# Designing a minibinder against a putative Se/S carrier protein

The target is the putative Se/S carrier protein-like domain-containing protein from a Clostridiales bacterium.

Target sequence: MKNNLILLRSITYAYKARDYLSRRGINVSVMRTPAAFTKCGCGYSIRVRQDAELVAEMLERIGIKVVGIERVD

Starting binder sequence: MSVEEFLDELFEKLFDILEEEVPDEKIRDMLMYIIYSYFEGRVENYDDFLKALNSSELQKKLKKEKGISPKEAKKVLKKLVKKMKKQ

Modelled complex:
């Protein structure tokens, strides 16, 4: 199973995303973006186990800009 | 500053404090989410924030959550209020 980080610009967008996804049965957790990935100005991330590209598209549709998607082990 | 910028700065401080005070990542995430959900639409300035942290309604929500005891939740809230007042 892969874990993916969806990189976001702010902590409030991360929790807004978590709330939105939870209402659709998608459980994610918010975490501080690991230092390896922070060069893009994305201090906070949500951790998703599957379909990160689909989740990112869902977030973009409601106005939450996704800075990037990174795979983690 | 805008309300969004205020809330971002506020929640960044909360996250930092909870990282120091609550070692368990799952408990921290749960606490942050409950606080965020309660604050959404209710908090636009520091006075609103202090009132919200001390509200009986927030304390009731924290008491109902699995993974943290009511005593532990109350202790964490007291530390948050104390540390936030020093800012």
């Amino acid at each position: 199973m892969k874990n993916n980080l969806i990189l976001l610009r702010s902590i409030t967008y991360a929790y807004k995303a978590r709330d939105y996804l939870s209402r659709r049965g998608i459980n994610v957790s918010v975490m501080r973006t690991p230092a390896a990935f922070t060069k893009c100005g994305c201090g906070y991330s949500i951790r998703v186990r599957q379909d990160a590209e689909l989740v990112a598209e869902m977030l973009e549709r409601i106005g939450i800009k996704v800075v990037g998607i990174e795979r983690v082990d | 500053m805008s309300v969004e910028e205020f809330l971002d700065e506020l929640f960044e401080k909360l996250f930092d404090i909870l990282e120091e005070e609550v070692p368990d990542e799952k408990i921290r995430d749960m606490l942050m989410y409950i606080i965020y959900s309660y604050f959404e639409g209710r908090v636009e300035n520091y006075d609103d924030f202090l009132k919200a942290l001390n509200s009986s309604e927030l304390q009731k929500k924290l008491k109902k959550e699995k993974g943290i005891s009511p005593k532990e939740a109350k202790k964490v809230l007291k530390k948050l209020v104390k540390k936030m007042k020093k800012q």

Every structure and binding effect described here is predicted by computation, and none has been measured.

## The target's arginines and Tyr15

What does Glu19→Tyr + Asp29→Ser do to the starting binder? Its Glu19 forms a salt bridge with target Arg32. Its Asp29 pairs with target Arg18, hydrogen-bonds to Tyr15 and the Val30 backbone, and rests against the target's Ser29.

The variant is expected to be a weaker binder, so the starting design remains the parent sequence. The tyrosine finds no steady partner, the serine only grazes target Tyr15 and Arg18, and binder Glu25 loses its salt bridge to target Arg47. Lost charge pairing is the likely cost, though neither mutation is tested alone.

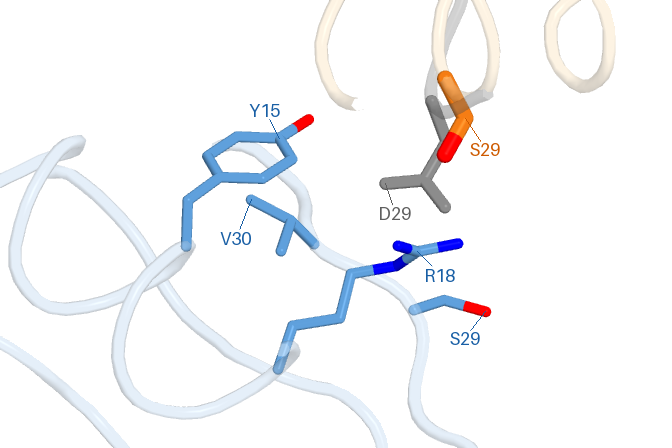
Asp29→Ser, with the old side chain in gray, the new one in orange and target Tyr15, Arg18, Ser29 and Val30 in blue. Throughout, dashed lines are the polar contacts of just the one model drawn; only those that persist from model to model count as bonds in the text.

Binder Asp16 also forms a salt bridge with target Arg32, so how does Asp16→Leu fare?

A weaker binder is expected, and the mutation is dropped. Leucine hardly reaches the arginine and cannot balance its charge, which suggests that this site favors having both acids nearby.

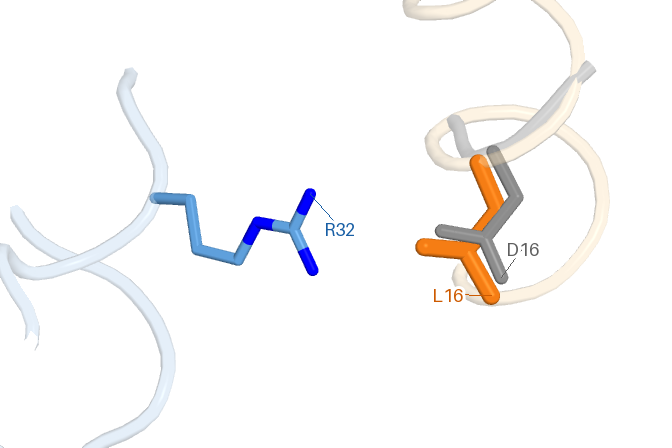
Asp16→Leu beside target Arg32.

What follows from Tyr33→Phe + Gln59→Ala? Binder Tyr33 lies against target Tyr15, Arg18 and Asp19 and hydrogen-bonds to that aspartate. Gln59, in the binder's fourth helix, has no lasting target contact.

This design is expected to be a stronger binder and becomes the parent sequence. Phe33 keeps the packing without the hydrogen bond, and Ala59 stays off the interface. Binder Glu12 and Met32 now reach target Ile11, while binder Phe11 leaves target Thr12. The ring seems to matter more than its hydroxyl, but either mutation could account for the gain.

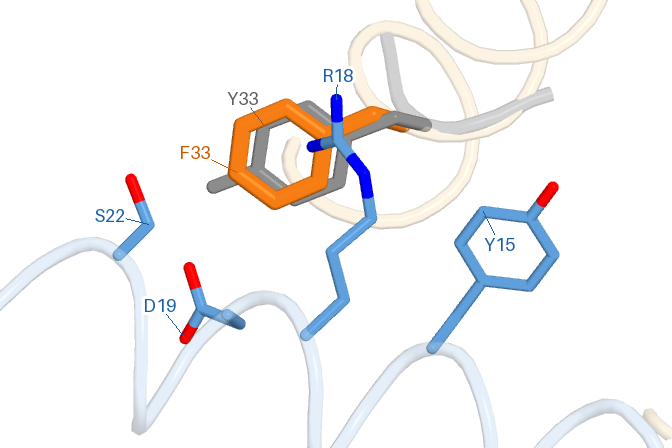
Tyr33→Phe among target Tyr15, Arg18, Asp19 and Ser22.

## The binder's first helix

Binder Glu12 leans on target Ile11 and Tyr44. What happens with Glu12→Ser?

The result is expected to be a weaker binder, and glutamate stays. Serine hydrogen-bonds to target Tyr44 but gives up the packing. In this parent sequence, the new bond apparently does not repay the loss of the longer side chain.

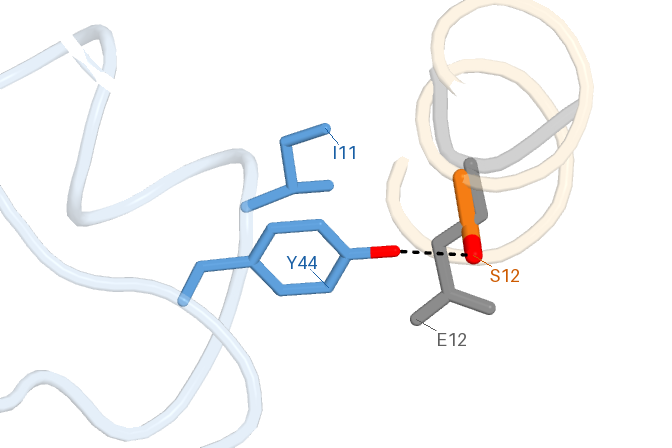
Glu12→Ser next to target Ile11 and Tyr44.

How does the design respond to Glu4→Val + Asp8→Ile? Binder Glu4 just brushes target Tyr13, while binder Asp8 sits against target Thr12 and hydrogen-bonds to its side chain and backbone.

The pair is expected to make a weaker binder and is set aside. Val4 has no steady contact, and Ile8 packs against target Ser10 and Thr12 without the hydrogen bonds. A hydrocarbon side chain cannot satisfy those polar groups, a plausible cost, although the valine may contribute.

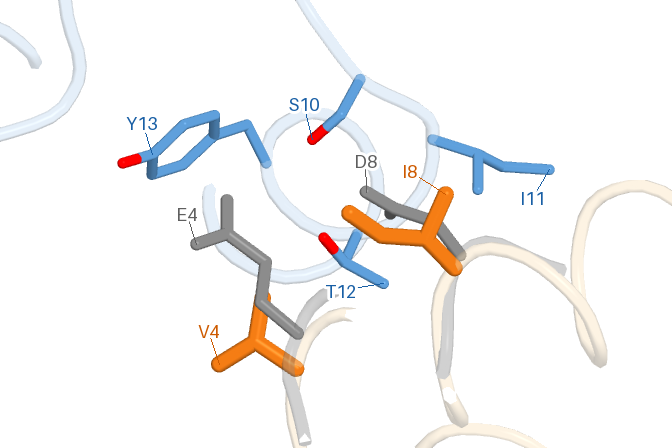
Asp8→Ile + Glu4→Val near target Ser10, Ile11, Thr12 and Tyr13.

What is the effect of Phe15→Leu + Glu19→Asp? Binder Phe15 touches target Ile11, Arg32 and Tyr44, and binder Glu19 pairs with the same arginine.

The parent sequence stays, as this variant is expected to be a weaker binder. The shorter acid keeps its salt bridge, but Leu15 reaches only target Ile11 and Arg32, and binder Glu12 slips off Ile11. The broader aromatic ring may be needed to span this patch, though the round does not isolate it.

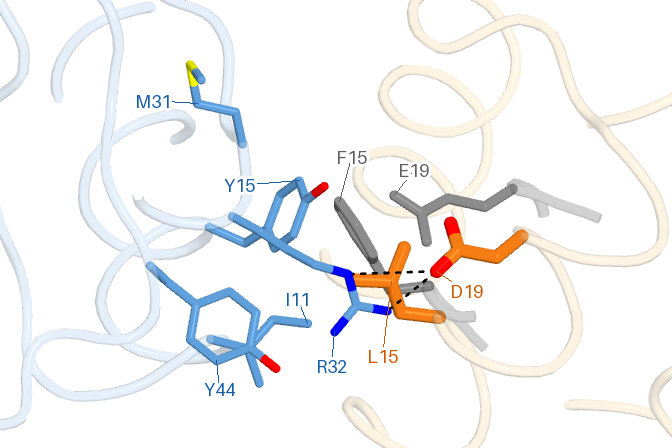
Phe15→Leu + Glu19→Asp with target Ile11, Tyr15, Met31, Arg32 and Tyr44.

## Along the target helix from Ile11 to Asp19

Met30, in the binder's second helix, makes no steady contact with the target. What does Met30→Asn do?

It is expected to give a stronger binder and is carried forward. Asn30 hydrogen-bonds to target Arg18. Neighboring binder Asp29 trades its packing on that arginine for a backbone hydrogen bond and settles against target Val30, while binder Phe11 regains target Thr12. An amide oxygen probably suits the arginine's hydrogen-bond donors better than a nonpolar side chain does.

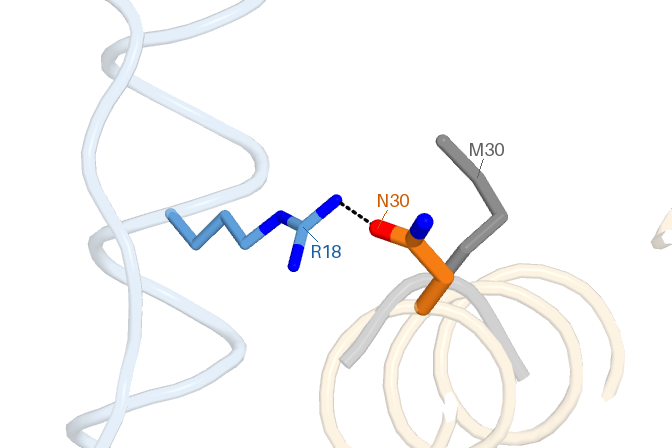
Met30→Asn beside target Arg18.

What comes of Glu4→Tyr + Phe11→Met + Glu12→Met + Asn30→Gln? In the current parent sequence, Glu4 hydrogen-bonds to target Tyr13 and Asn30 to target Arg18. Phe11 rests on target Thr12, and Glu12 on target Ile11 and Tyr44.

A much weaker binder is expected, and none of these is kept. Tyr4 loses the hydrogen bond, Met11 shifts to target Ile11, and Met12 and Gln30 retain their predecessors' partners. Binder Asp29 gives up its gains from the previous round. Small shifts may add up, but the contacts do not fully explain so large a drop.

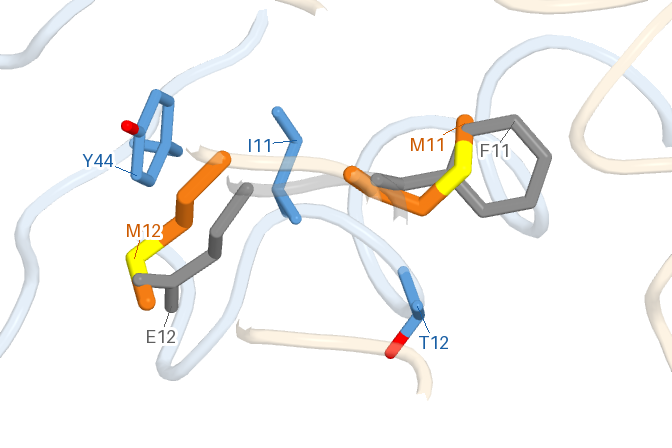
Glu12→Met + Phe11→Met near target Ile11, Thr12 and Tyr44.

How does Phe11→Tyr + Glu12→Ala + Glu25→Val + Phe33→Met compare with the parent sequence? Binder Phe11 and Glu12 together cover target Thr12, Ile11 and Tyr44. Glu25 pairs with target Arg47, and Phe33 lies on target Tyr15, Arg18 and Asp19.

This combination is expected to be a far weaker binder and is discarded. Tyr11 touches target Ile11 and Thr12, and Met33 keeps the ring's partners, but Ala12 makes only faint contact and Val25 loses the salt bridge. Binder Asp29 also loses backbone hydrogen bonds. The cost is probably shared across both helices.

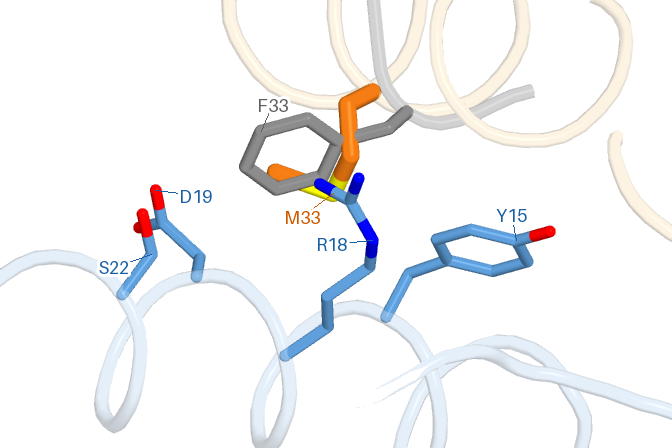
Phe33→Met among target Tyr15, Arg18, Asp19 and Ser22.

With binder Phe11 resting on target Thr12, what does Phe11→Trp do alone?

The variant is expected to be a much weaker binder, so phenylalanine stays. Tryptophan only skims target Ile11 and Thr12, and binder Asp8, Glu12 and Tyr36 lose packing on those residues. The larger ring likely fits poorly and disturbs its neighbors.

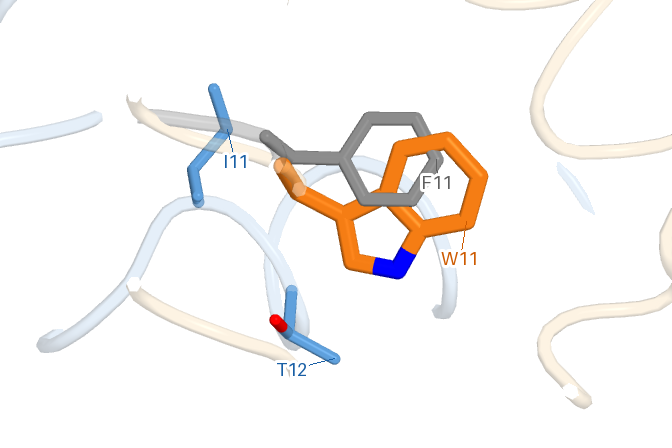
Phe11→Trp next to target Ile11 and Thr12.

## The binder's fifth helix and its two contact helices

Lys79, in the binder's fifth helix, has no steady target partner. What happens with Lys79→Ile?

The design is expected to be about as strong a binder as before, and the parent sequence is unchanged. Ile79 also stays off the target, which probably explains the result despite some shifted contacts elsewhere.

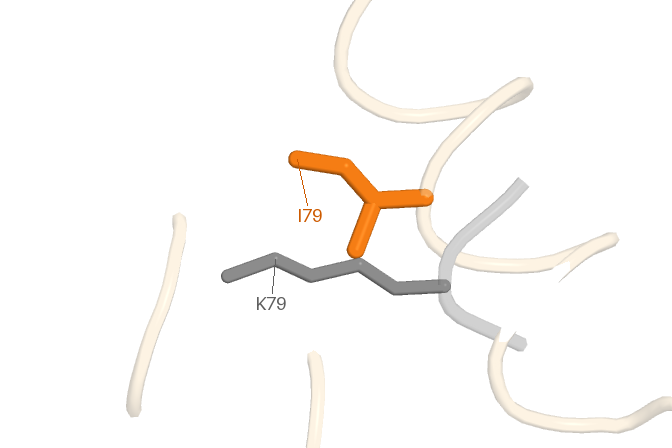
Lys79→Ile, with the old binder laid onto the new pose and no target residue close enough to draw.

What about Phe11→Leu + Glu12→Ser, at the binder residues that touch target Thr12, Ile11 and Tyr44?

An equally strong binder, more or less, is expected, and the pair is not adopted in this round. Both new side chains make only glancing contact, and binder Asp8 and Tyr36 lose packing on target Thr12. Serine alone was unfavorable earlier, so its effect seems to depend on the surrounding sequence. The contacts do not show why.

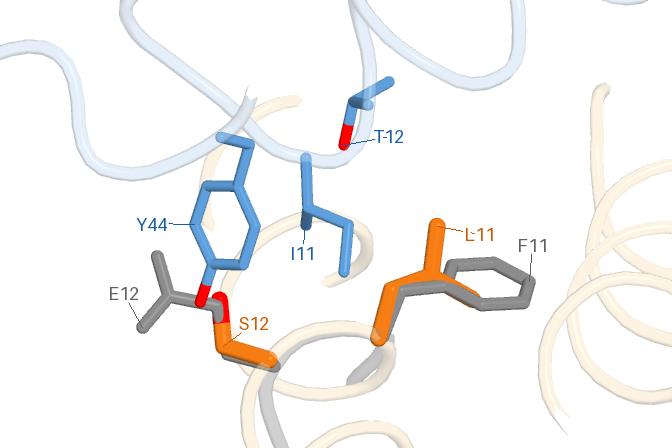
Glu12→Ser + Phe11→Leu near target Ile11, Thr12 and Tyr44.

Where does Asp8→Phe + Glu19→Pro + Ser37→Arg + Glu40→Tyr lead? Binder Asp8 hydrogen-bonds to target Thr12, Glu19 pairs with target Arg32, Ser37 grazes target Asp19, and Glu40, in a binder loop, has no steady contact.

The outcome is expected to be a far weaker binder, and the set is dropped. Phe8 packs only on target Ser10, while Pro19 and Tyr40 have no lasting partner. Arg37 forms a salt bridge with target Asp19 but approaches the positive target Arg23. The lost polar contacts at binder positions 8 and 19 are likely costs, and proline may also distort the first helix.

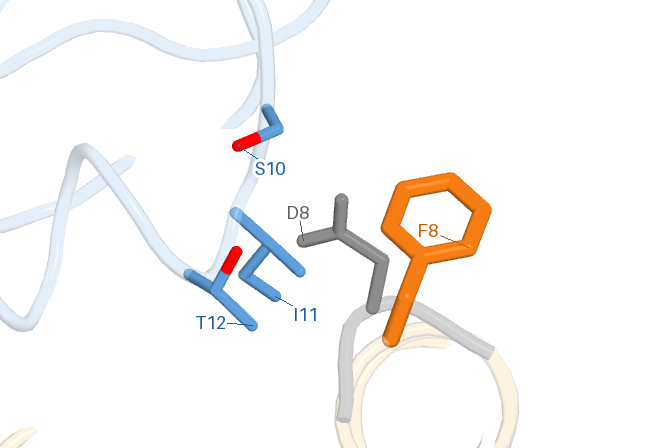
Asp8→Phe beside target Ser10, Ile11 and Thr12.

How does Leu7→Ser + Phe11→Ser + Glu25→Val + Phe33→Glu fare? Binder Leu7 brushes target Thr12 and Phe11 packs against it. Glu25 pairs with target Arg47, and Phe33 covers target Tyr15, Arg18 and Asp19.

This variant is expected to be a much weaker binder and is not kept. Ser7 still brushes target Thr12, Ser11 moves to target Ile11, and Val25 forfeits the salt bridge. Glu33 keeps the packing and pairs with target Arg18, but sits near the negative target Asp19. That repulsion, the lost charge pair and a looser hold of binder Asp8 on target Thr12 may all contribute.

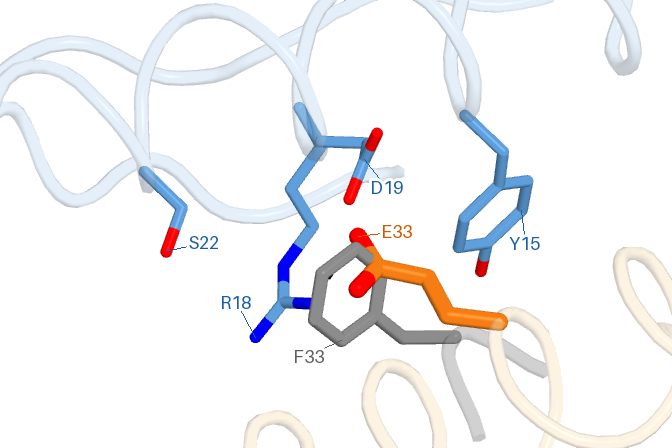
Phe33→Glu among target Tyr15, Arg18, Asp19 and Ser22.

What results from Phe11→Leu + Glu12→Ser + Lys26→Arg + Ser37→Arg? Binder Phe11 touches target Thr12, and Glu12 touches target Ile11 and Tyr44. Lys26 has no steady partner, and Ser37 hardly reaches target Asp19.

A stronger binder is expected, and this becomes the parent sequence. Leu11 packs against target Ile11, Ser12 hydrogen-bonds to target Tyr44, and Arg26 makes no lasting contact. Arg37 lies against target Asp19 and forms a salt bridge with it, despite nearby target Arg23. Because the first two mutations were neutral as a pair, the arginines appear to make the difference. The new salt bridge is the likeliest cause, although neither arginine is tested alone.

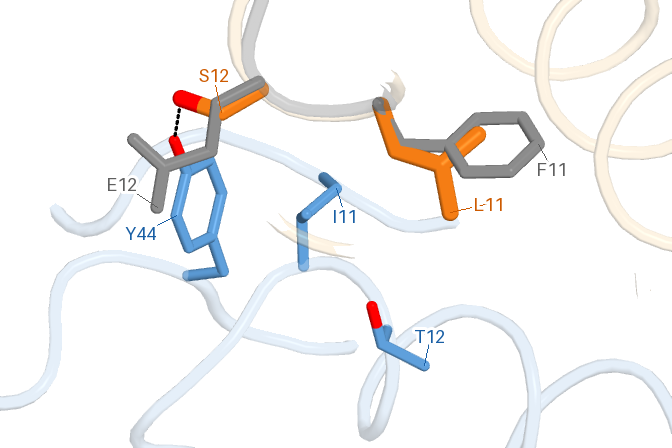
Glu12→Ser + Phe11→Leu with target Ile11, Thr12 and Tyr44.

What does Leu7→Tyr + Asp29→Tyr + Tyr36→Leu + Arg37→Pro do? Binder Leu7 grazes target Thr12, and Asp29 bonds to target Tyr15, Arg18 and Val30. Tyr36 rests on target Tyr15 and Lys16, and Arg37 pairs with target Asp19.

The design is expected to be a far weaker binder and is set aside. It cannot be placed reliably on the target, so its contacts are unknown. Removing the Asp29 network and putting proline into the second helix are both plausible causes.

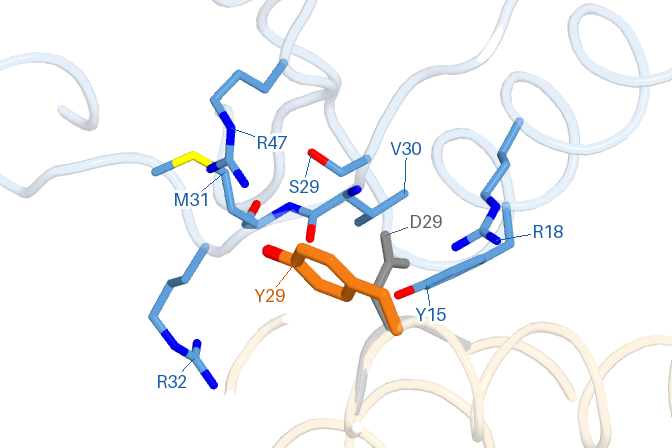
Asp29→Tyr, with the variant laid onto the earlier design's pose, near target Tyr15, Arg18, Ser29 and Val30.

## The whole interface

The best design carries Phe11→Leu + Glu12→Ser + Lys26→Arg + Met30→Asn + Tyr33→Phe + Ser37→Arg + Gln59→Ala. It is expected to be a much stronger binder than the starting design, and its interface is predicted with confidence.

Final binder sequence: MSVEEFLDELLSKLFDILEEEVPDERIRDNLMFIIYRYFEGRVENYDDFLKALNSSELAKKLKKEKGISPKEAKKVLKKLVKKMKKQ

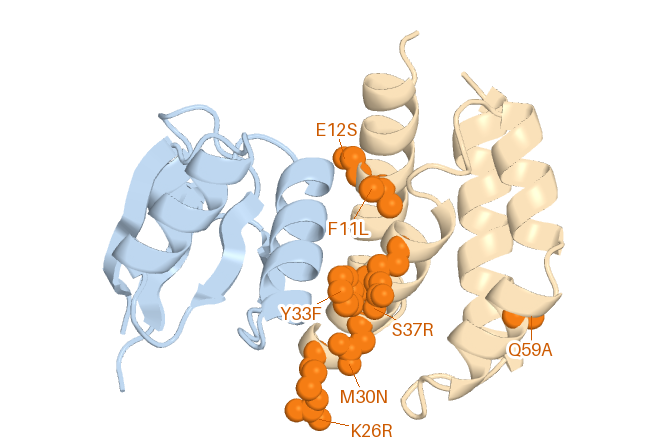
The final complex, with the target in pale blue, the binder in pale orange and side chains that differ from the start as orange spheres.

The predictions favor a binder that meets the target's arginines with acids: Asp16 and Glu19 for target Arg32, Glu25 for target Arg47, and Asp29 for target Arg18. Asp29 also hydrogen-bonds to target Tyr15 and Val30. Short hydrogen-bonding side chains are favored at two further sites, Asp8 for target Thr12 and Asn30 for target Arg18, while Arg37 appears to suit target Asp19. Of these binder residues, only Asp16 and Asn30 are supported by single mutations.

For packing, the favored design places Phe15 across target Ile11, Arg32 and Tyr44, with Met32, Phe33 and Tyr36 around target Tyr15. Binder position 11 accepts phenylalanine or leucine, and serine at position 12 is tolerated in the designs that also carry Leu11 and Asn30.

The predictions argue against tryptophan at binder position 11 and against replacing the salt-bridging or Thr12-binding acids with nonpolar residues. Less directly, since these came with other mutations, they also disfavor an acid at position 33 and proline in either contact helix.